The starting design is a 63-residue minibinder that lays two helices against the putative transcriptional regulatory protein PYRAB13000 from Pyrococcus abyssi. All structures and binding effects here are computed rather than measured.

Target sequence: MKTFLTEQQIKVLVLRAKGLKQSEIARILKTTRANVSILEKRALEKIEKARNTLLLWEQINSKVSVSVKAGEDIFTIPDRLFKEADKAGVKVPYSTAEIIAFLVEHAPIEDRLAKRDFVIFLDSKNRLRISECLINFVEEGIGND

Starting binder: MTPERQRTLDALFEEIQQAVAILEAAQEIERTSGSEDERREARRMQRIALQLISWLLEMVAAQ

The predicted pose of the binder on its target:
């Protein structure tokens, strides 16, 4: 099986998941604690990037998404989401209150307002997701920095 | 009372009923679950539901 992680990075993560300290892992792998720390850090960075890549892919392929700007009232979002779902022929498996609860729990919210720009969308399994990656370059032209 | 204001109030009361249902479901999980992780999640959801109810009541009062 191919992955972005090296074999040594996988070993470090597996042993950490079993509760071993970095010093114990260093002894097992016949290396320094400092090297284990670097391996773990780089492994976690690759995992984070892979998660972000998969989230972005789900966002790109989503049929139901709503872009929210900083300062917007989150109580306006459920109706917008239902409207987009109706256009796409997708059933939203959540009530208005459930959508708001999800936003409070997962989105950048202060009081009732969006604290930063974000997107709420339904993924391929009809689960709600939050992304702070704004995909607007398609609307304005070509280019992604 | 205008028909528009009445529709708004009706929608707000329905949303309050939904938020109360979330609250009651979370309270039931906290009362009956054998898992501490599940009870902790239920307590967090209760706080969120109460916040929603508070906001909705403010919106009713503003009508």
């Amino acid at each position: 099986m191919k992955t972005f992680l090296t074999e040594q990075q996988i070993k470090v993560l597996v042993l950490r998941a079993k509760g071993l300290k970095q010093s114990e892992i260093a002894r097992i792998l016949k290396t320094t604690r400092a090297n284990v720390s670097i391996l773990e850090k780089r492994a976690l960075e690759k995992i984070e990037k892979a998660r972000n890549t998969l989230l972005l892919w789900e966002q790109i392929n989503s049929k139901v998404s709503v872009s929210v700007k900083a300062g917007e009232d989150i109580f306006t979002i459920p109706d917008r989401l239902f409207k987009e779902a109706d256009k796409a022929g997708v059933k939203v498996p959540y009530s208005t209150a459930e959508i708001i609860a999800f936003l409070v729990e997962h989105a950048p919210i202060e009081d009732r307002l969006a604290k930063r720009d974000f997107v709420i969308f339904l993924d391929s399994k009809n689960r709600l997701r939050i992304s702070e990656c704004l995909i607007n370059f398609v609307e304005e032209g070509i280019g992604n920095d | 009372m205008t028909p528009e204001r009445q529709r708004t109030l009706d929608a707000l009361f329905e949303e309050i009923q939904q938020a109360v249902a979330i609250l009651e479901a979370a309270q039931e999980i906290e009362r009956t679950s054998g898992s501490e992780d599940e009870r902790r999640e239920a307590r967090r959801m209760q706080r969120i539901a109460l916040q929603l109810i508070s906001w909705l009541l403010e919106m009713v009062a503003a009508q």

On the binder's first helix, E15, Q18 and I22 meet target T96, A97 and E98. On the second, I48, L52, W55, L56 and M59 cover a largely nonpolar surface that includes target F75, I100, A101 and V104. Binder E41 and R44 lie near target E105. Each candidate carries substitutions in the parent sequence, the best binder so far.

## Candidate 1

Problem: Do Q to Y at position 18, L to F at 56 and M to D at 59 tend to improve or spoil binding?

Solution: They are predicted to spoil it, and no reliable pose emerges. Q18 had hydrogen-bonded to the backbone of target A97, while L56 and M59 covered target F75. Losing that bond or placing a charge beside the ring could be costly.

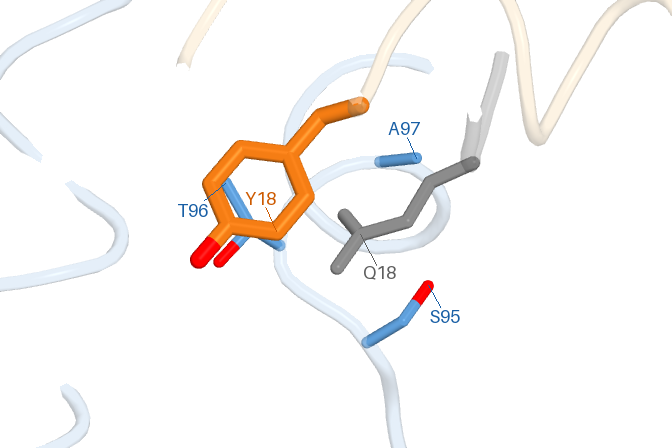
Q to Y at position 18 near target S95, T96 and A97, with the old side chain gray, the new one orange and target residues blue. The close-ups each come from a single predicted structure, whose polar contacts are dashed; only those that persist from model to model count as bonds in the text.

## Candidate 2

Problem: True or false: R to K at position 44 loosens predicted binding.

Solution: False; predicted binding is far tighter, and this becomes the parent sequence. Arginine formed a salt bridge with target E105, which the shorter lysine only grazes. Binder Q18 settles against target A97 while M59 leaves target R112, but these shifts do not readily explain so large a gain.

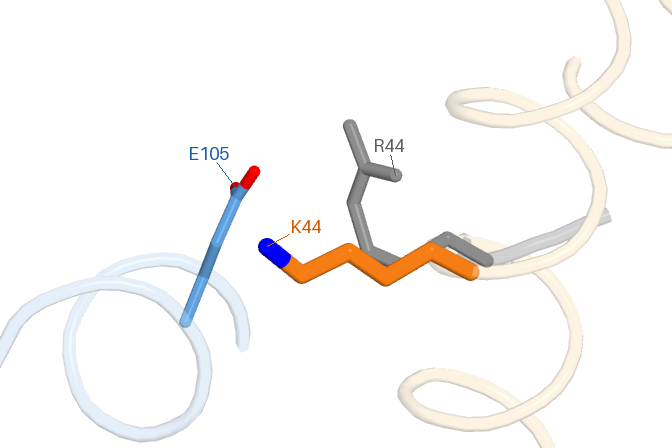
R to K at position 44, with target E105.

## Candidate 3

Problem: Do Q to K at position 17, K to R at 44 and L to F at 56 make a stronger or weaker binder?

Solution: Weaker, by prediction. K17 makes no lasting contact, R44 regains its salt bridge to target E105, and F56 reaches target A97 as well as F75. Binder Q18 and I22, however, lose their hold on A97, which may outweigh the added contacts.

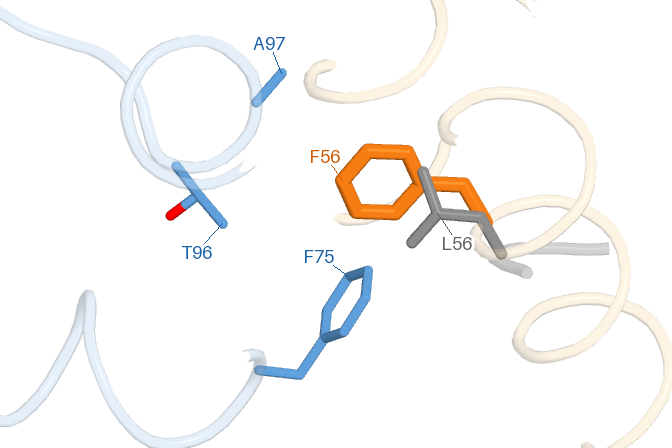
L to F at position 56, with target F75, T96 and A97.

## Candidate 4

Problem: Would A to S at position 19 hurt how the binder sticks?

Solution: Yes, it is predicted to hurt badly. Alanine only brushes target A97, yet with serine the binder cannot be placed reliably. Serine is more polar and less helix-friendly, so it may unsettle the first helix.

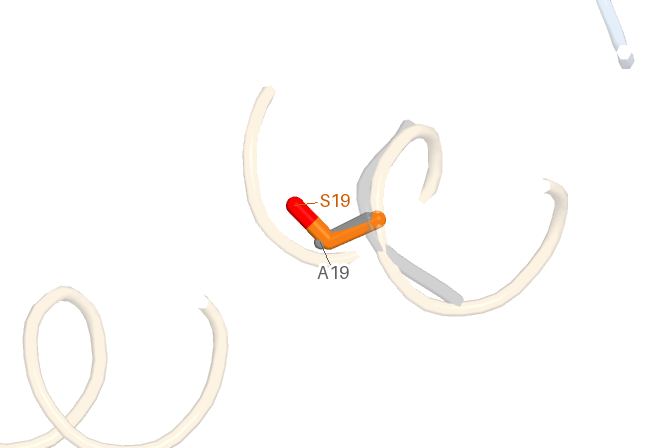
A to S at position 19, with the old binder laid onto the new pose and no target residue close enough to draw.

## Candidate 5

Problem: Classify binding after T to S at position 2, A to R at 11 and E to R at 41 as increased, decreased or unchanged.

Solution: Greatly increased, as computed, and all three are carried forward. R11 forms a salt bridge with target D79, where alanine made no contact. Neither S2 nor R41 holds the target, but replacing E41 removes a negative charge near target E105. Either electrostatic change could help.

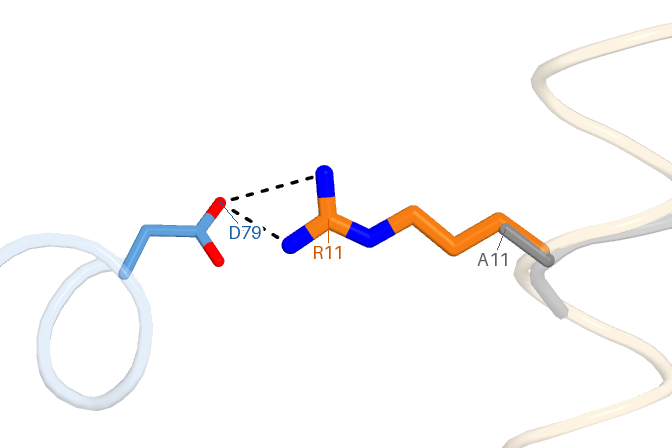
A to R at position 11, with target D79.

## Candidate 6

Problem: Does M to Q at position 45 undermine what the parent sequence does well?

Solution: No, it is predicted to keep pace, and the parent stays. Methionine skimmed target A101 and E105, whereas the glutamine amide hydrogen-bonds to E105. That bond may merely replace bonds to water.

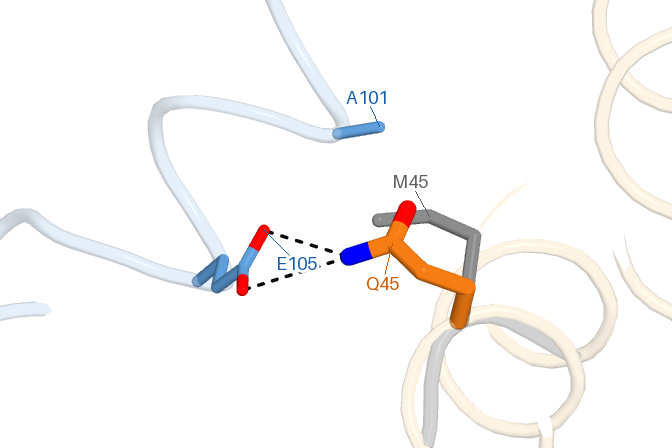
M to Q at position 45, with target A101 and E105.

## Candidate 7

Problem: Do I to L at position 22, L to I at 52 and W to Y at 55 improve or spoil binding?

Solution: They spoil predicted binding severely, leaving no dependable pose. I22 and L52 both rested on target A97, and W55 spanned target F75, V104, D111 and R112. Tyrosine's smaller ring may not fill that site, though altered branching at the other positions could also matter.

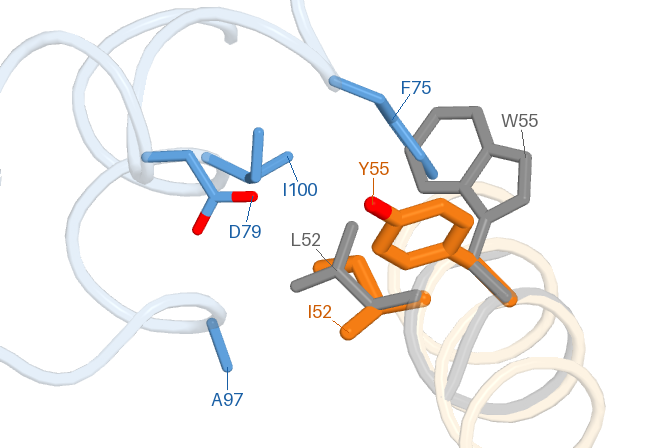
L to I at position 52 and W to Y at 55 near target F75, D79, A97 and I100, with the old binder laid onto the new pose.

## Candidate 8

Problem: True or false: Q to K at position 17, I to M at 22 and A to R at 61 weaken predicted binding.

Solution: False; computed binding is roughly equal, and none is kept. Flexible M22 adds target A101 to its contacts with A97 and E98, while K17 and R61 stay off the interface. Binder R11 loses its salt bridge, so gains and losses may cancel.

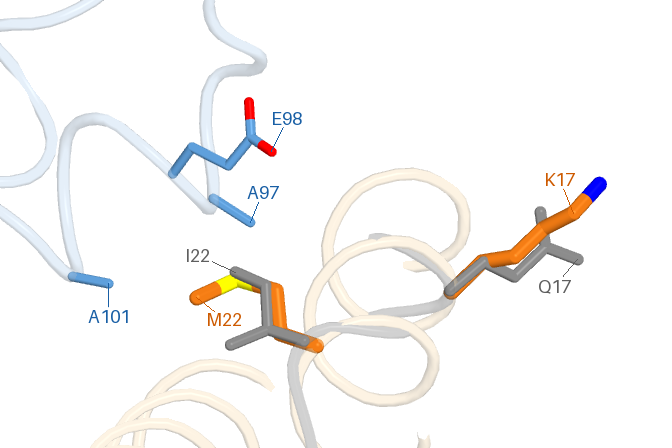
I to M at position 22 and Q to K at 17, with target A97, E98 and A101.

## Candidate 9

Problem: Is the binder stronger or weaker with I to H at position 22, K to R at 44 and I to M at 48?

Solution: Far weaker in the prediction, with its placement uncertain. I22 lay against target A97 and E98, and I48 against target A101, V104 and E105. Polar histidine and flexible methionine may fit these surfaces poorly, and R44 reverses an earlier favorable substitution.

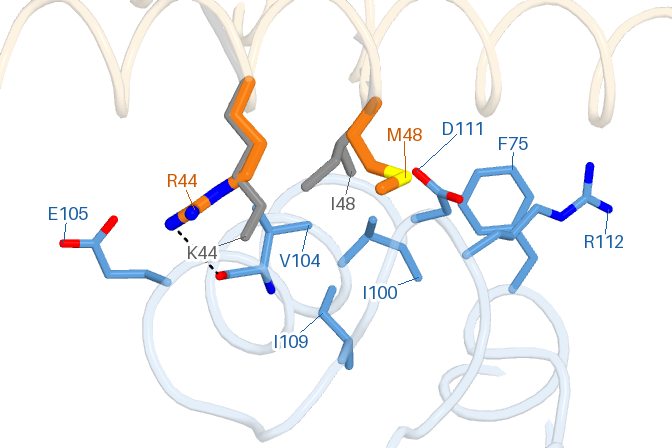
I to M at position 48 and K to R at 44 near target I100, V104 and E105, with the old binder laid onto the new pose.

## Candidate 10

Problem: Would L to I at position 52 hurt binding on its own?

Solution: No real effect is predicted, and the parent stays. Isoleucine gives up target A97 but keeps nonpolar contact with I100 and A101. This suggests that it was not the main trouble in candidate 7.

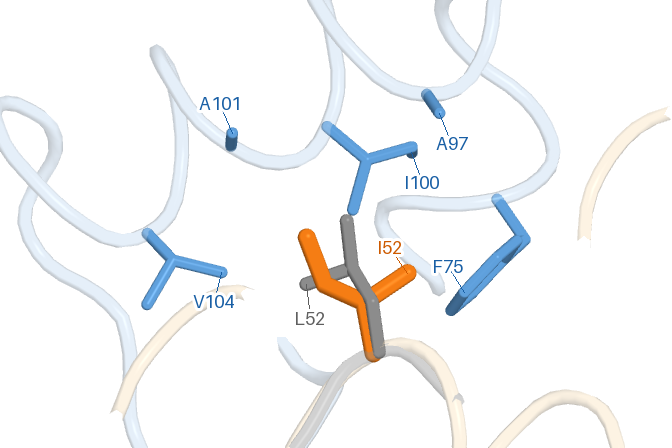
L to I at position 52, with target A97, I100 and A101.

## Candidate 11

Problem: Is binding increased, decreased or unchanged by R to A at position 11, W to E at 55 and M to E at 59?

Solution: Sharply decreased, as modelled, with no convincing pose. Alanine cannot bridge to target D79, and two acids replace the nonpolar cover on target F75. Burying those charges, one near target D111, is probably unfavorable.

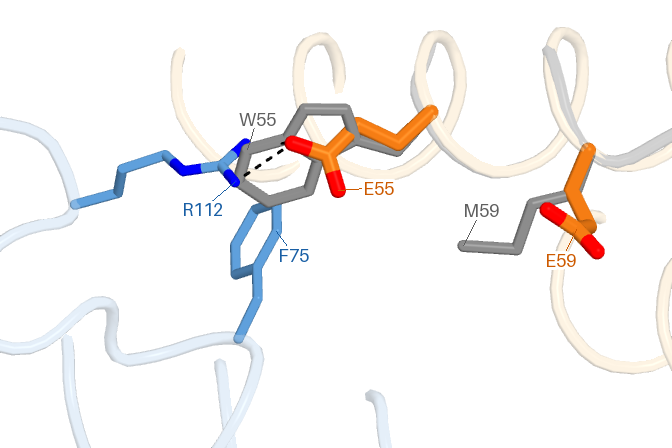
W to E at position 55 and M to E at 59 near target F75 and R112, with the old binder laid onto the new pose.

## Candidate 12

Problem: Do R to A at position 11, E to L at 15 and W to I at 55 undermine the parent sequence?

Solution: Yes, predicted binding falls steeply and the pose becomes unreliable. R11 had paired with target D79, and E15 leaned on target T96. Isoleucine keeps position 55 nonpolar but may be too small to stretch from target F75 to R112.

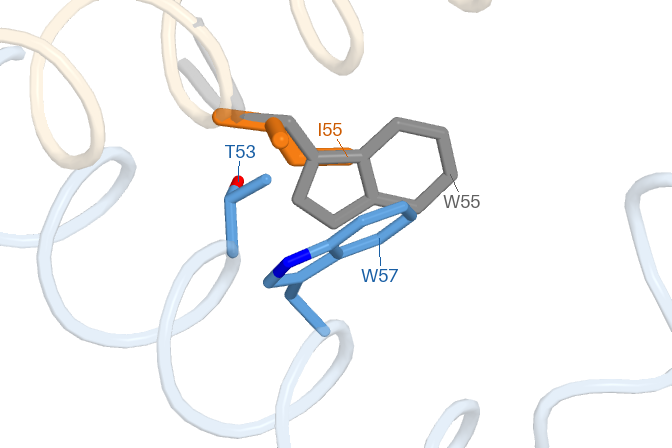
W to I at position 55 near target T53 and W57, with the old binder laid onto the new pose.

## Candidate 13

Problem: Does R to Q at position 41 tend to improve or spoil binding?

Solution: It is predicted to do neither, so R41 stays. Arginine had no stable partner, and glutamine only brushes target E105. A positive charge therefore seems unnecessary here.

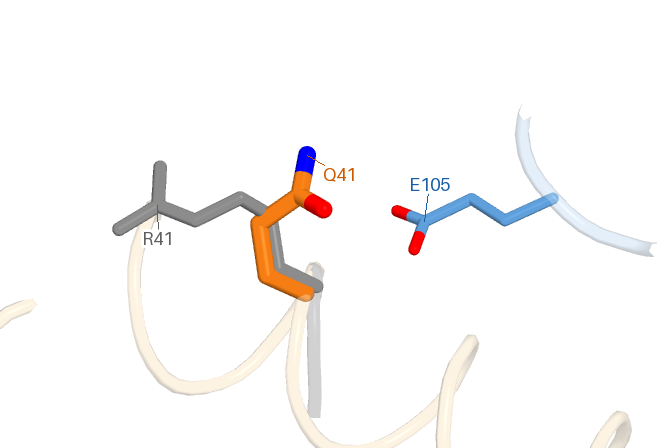
R to Q at position 41, with target E105.

## Candidate 14

Problem: True or false: R to A at position 11, I to M at 22 and W to I at 55 loosen predicted binding.

Solution: True, it is predicted to be much looser, without a trustworthy pose. Candidate 8 tolerated both M22 and the loss of the bridge to target D79, so suspicion falls on removing the broad tryptophan ring from target F75 and V104.

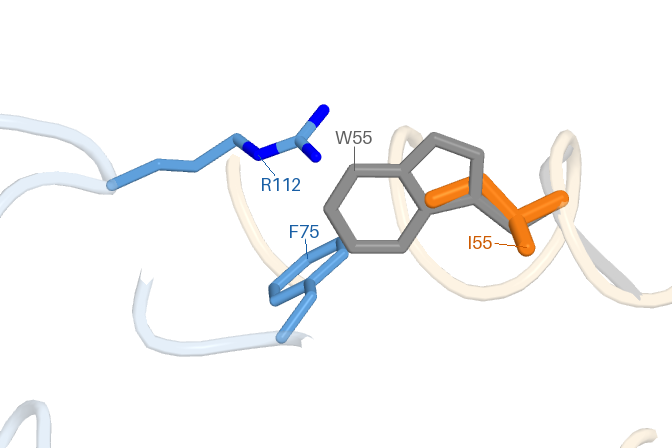
W to I at position 55 near target F75 and R112, with the old binder laid onto the new pose.

## Candidate 15

Problem: Do E to I at position 15, M to Q at 45 and L to I at 52 give a stronger or weaker binder?

Solution: Slightly stronger, by prediction, and all three enter the parent sequence. I15 touches target A97 as well as T96, Q45 hydrogen-bonds to target E105, and I52 holds target I100 and A101. Binder R11 also gains a hydrogen bond to T96. Since Q45 and I52 were each neutral alone, the gain may come from nonpolar I15 or from the combination.

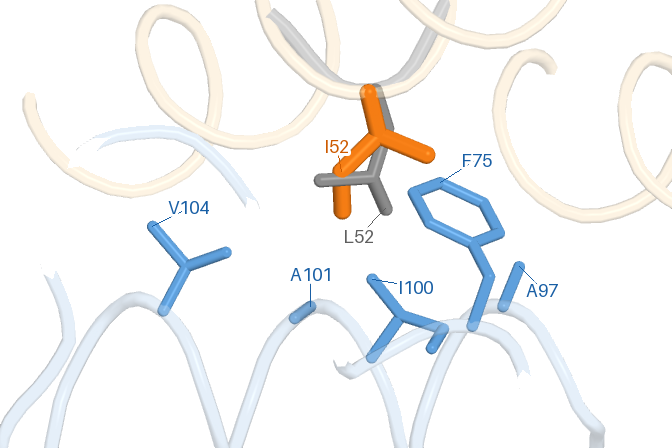
L to I at position 52, with target F75, A97, I100, A101 and V104.

## Candidate 16

Problem: Would I to Y at position 15 hurt how the binder sticks?

Solution: No, little change is expected, and I15 stays. Tyrosine keeps target T96 but loses A97, and binder R11 loses its hydrogen bond to T96. A new salt bridge from binder R41 to target E105 may compensate.

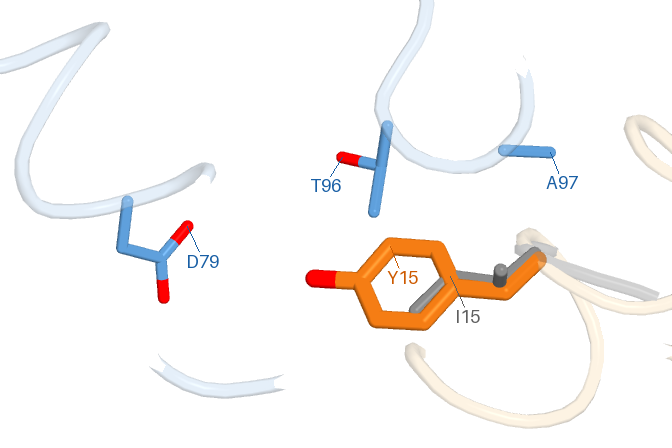
I to Y at position 15, with target D79, T96 and A97.

## Candidate 17

Problem: Classify binding after Q to K at position 45, I to N at 48 and W to R at 55 as increased, decreased or unchanged.

Solution: Greatly decreased, as computed, with no settled pose. Q45 had bonded to target E105, I48 and W55 both covered target V104, and W55 also hydrogen-bonded to target D111. Polar and charged replacements probably suit the surface around V104 poorly.

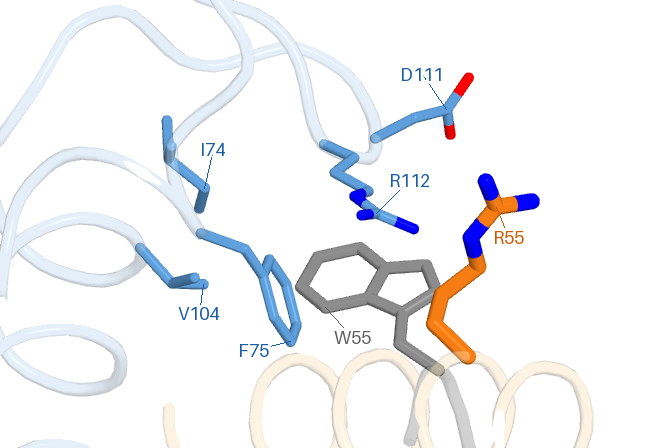
W to R at position 55, with target I74, F75, V104, D111 and R112.

## Candidate 18

Problem: Does R to A at position 11, taken alone, undermine the parent sequence?

Solution: No, predicted binding keeps pace, and the parent stays. Alanine forfeits the salt bridge to target D79 and the hydrogen bond to target T96, so both appear dispensable. The drops in candidates 11, 12 and 14 more likely come from their other substitutions.

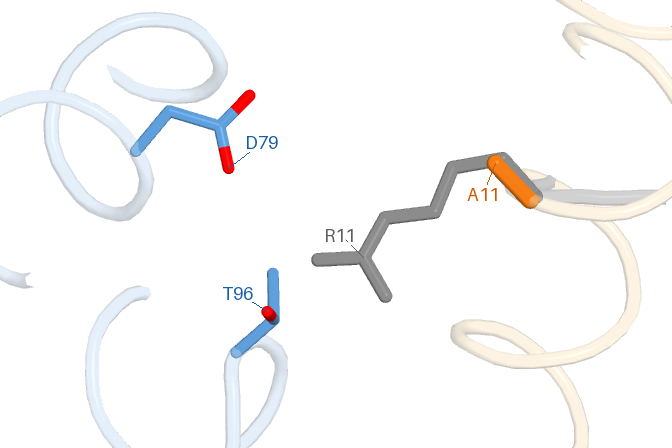
R to A at position 11, with target D79 and T96.

## What the target wants

Candidate 15 is the best overall, with a confidently modelled interface and far better predicted binding than the start. It carries R11, I15, R41, K44, Q45 and I52, plus S2 away from the interface.

Final binder: MSPERQRTLDRLFEIIQQAVAILEAAQEIERTSGSEDERRRARKQQRIALQIISWLLEMVAAQ

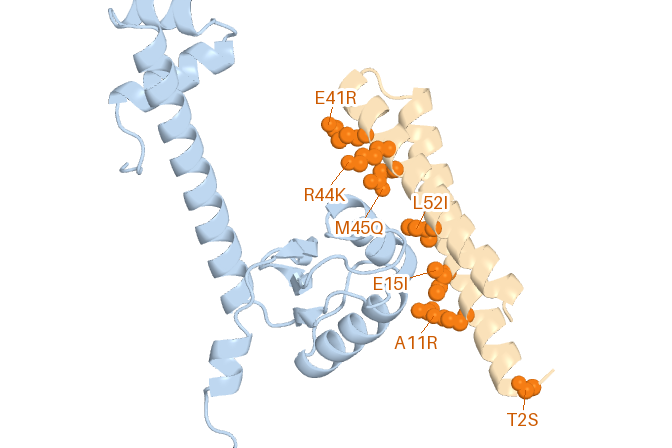
The final complex, with the target pale blue, the binder pale orange and side chains that differ from the start as orange spheres.

The predictions favor a nonpolar face on the binder's second helix: tryptophan at 55 across target F75, V104, D111 and R112, isoleucine at 48, leucine or isoleucine at 52, and L56 and M59 over F75. On the first helix, they favor Q18 bonding to the target backbone, alanine at 19, and isoleucine or methionine at 22. Positions 11, 15 and 45 are more forgiving. Beside target E105, they prefer lysine to arginine at 44 and accept arginine or glutamine at 41.

They argue against serine at 19 and, from combined substitutions only, against an acid at 41, polar side chains in the nonpolar face and, most consistently, replacing W55.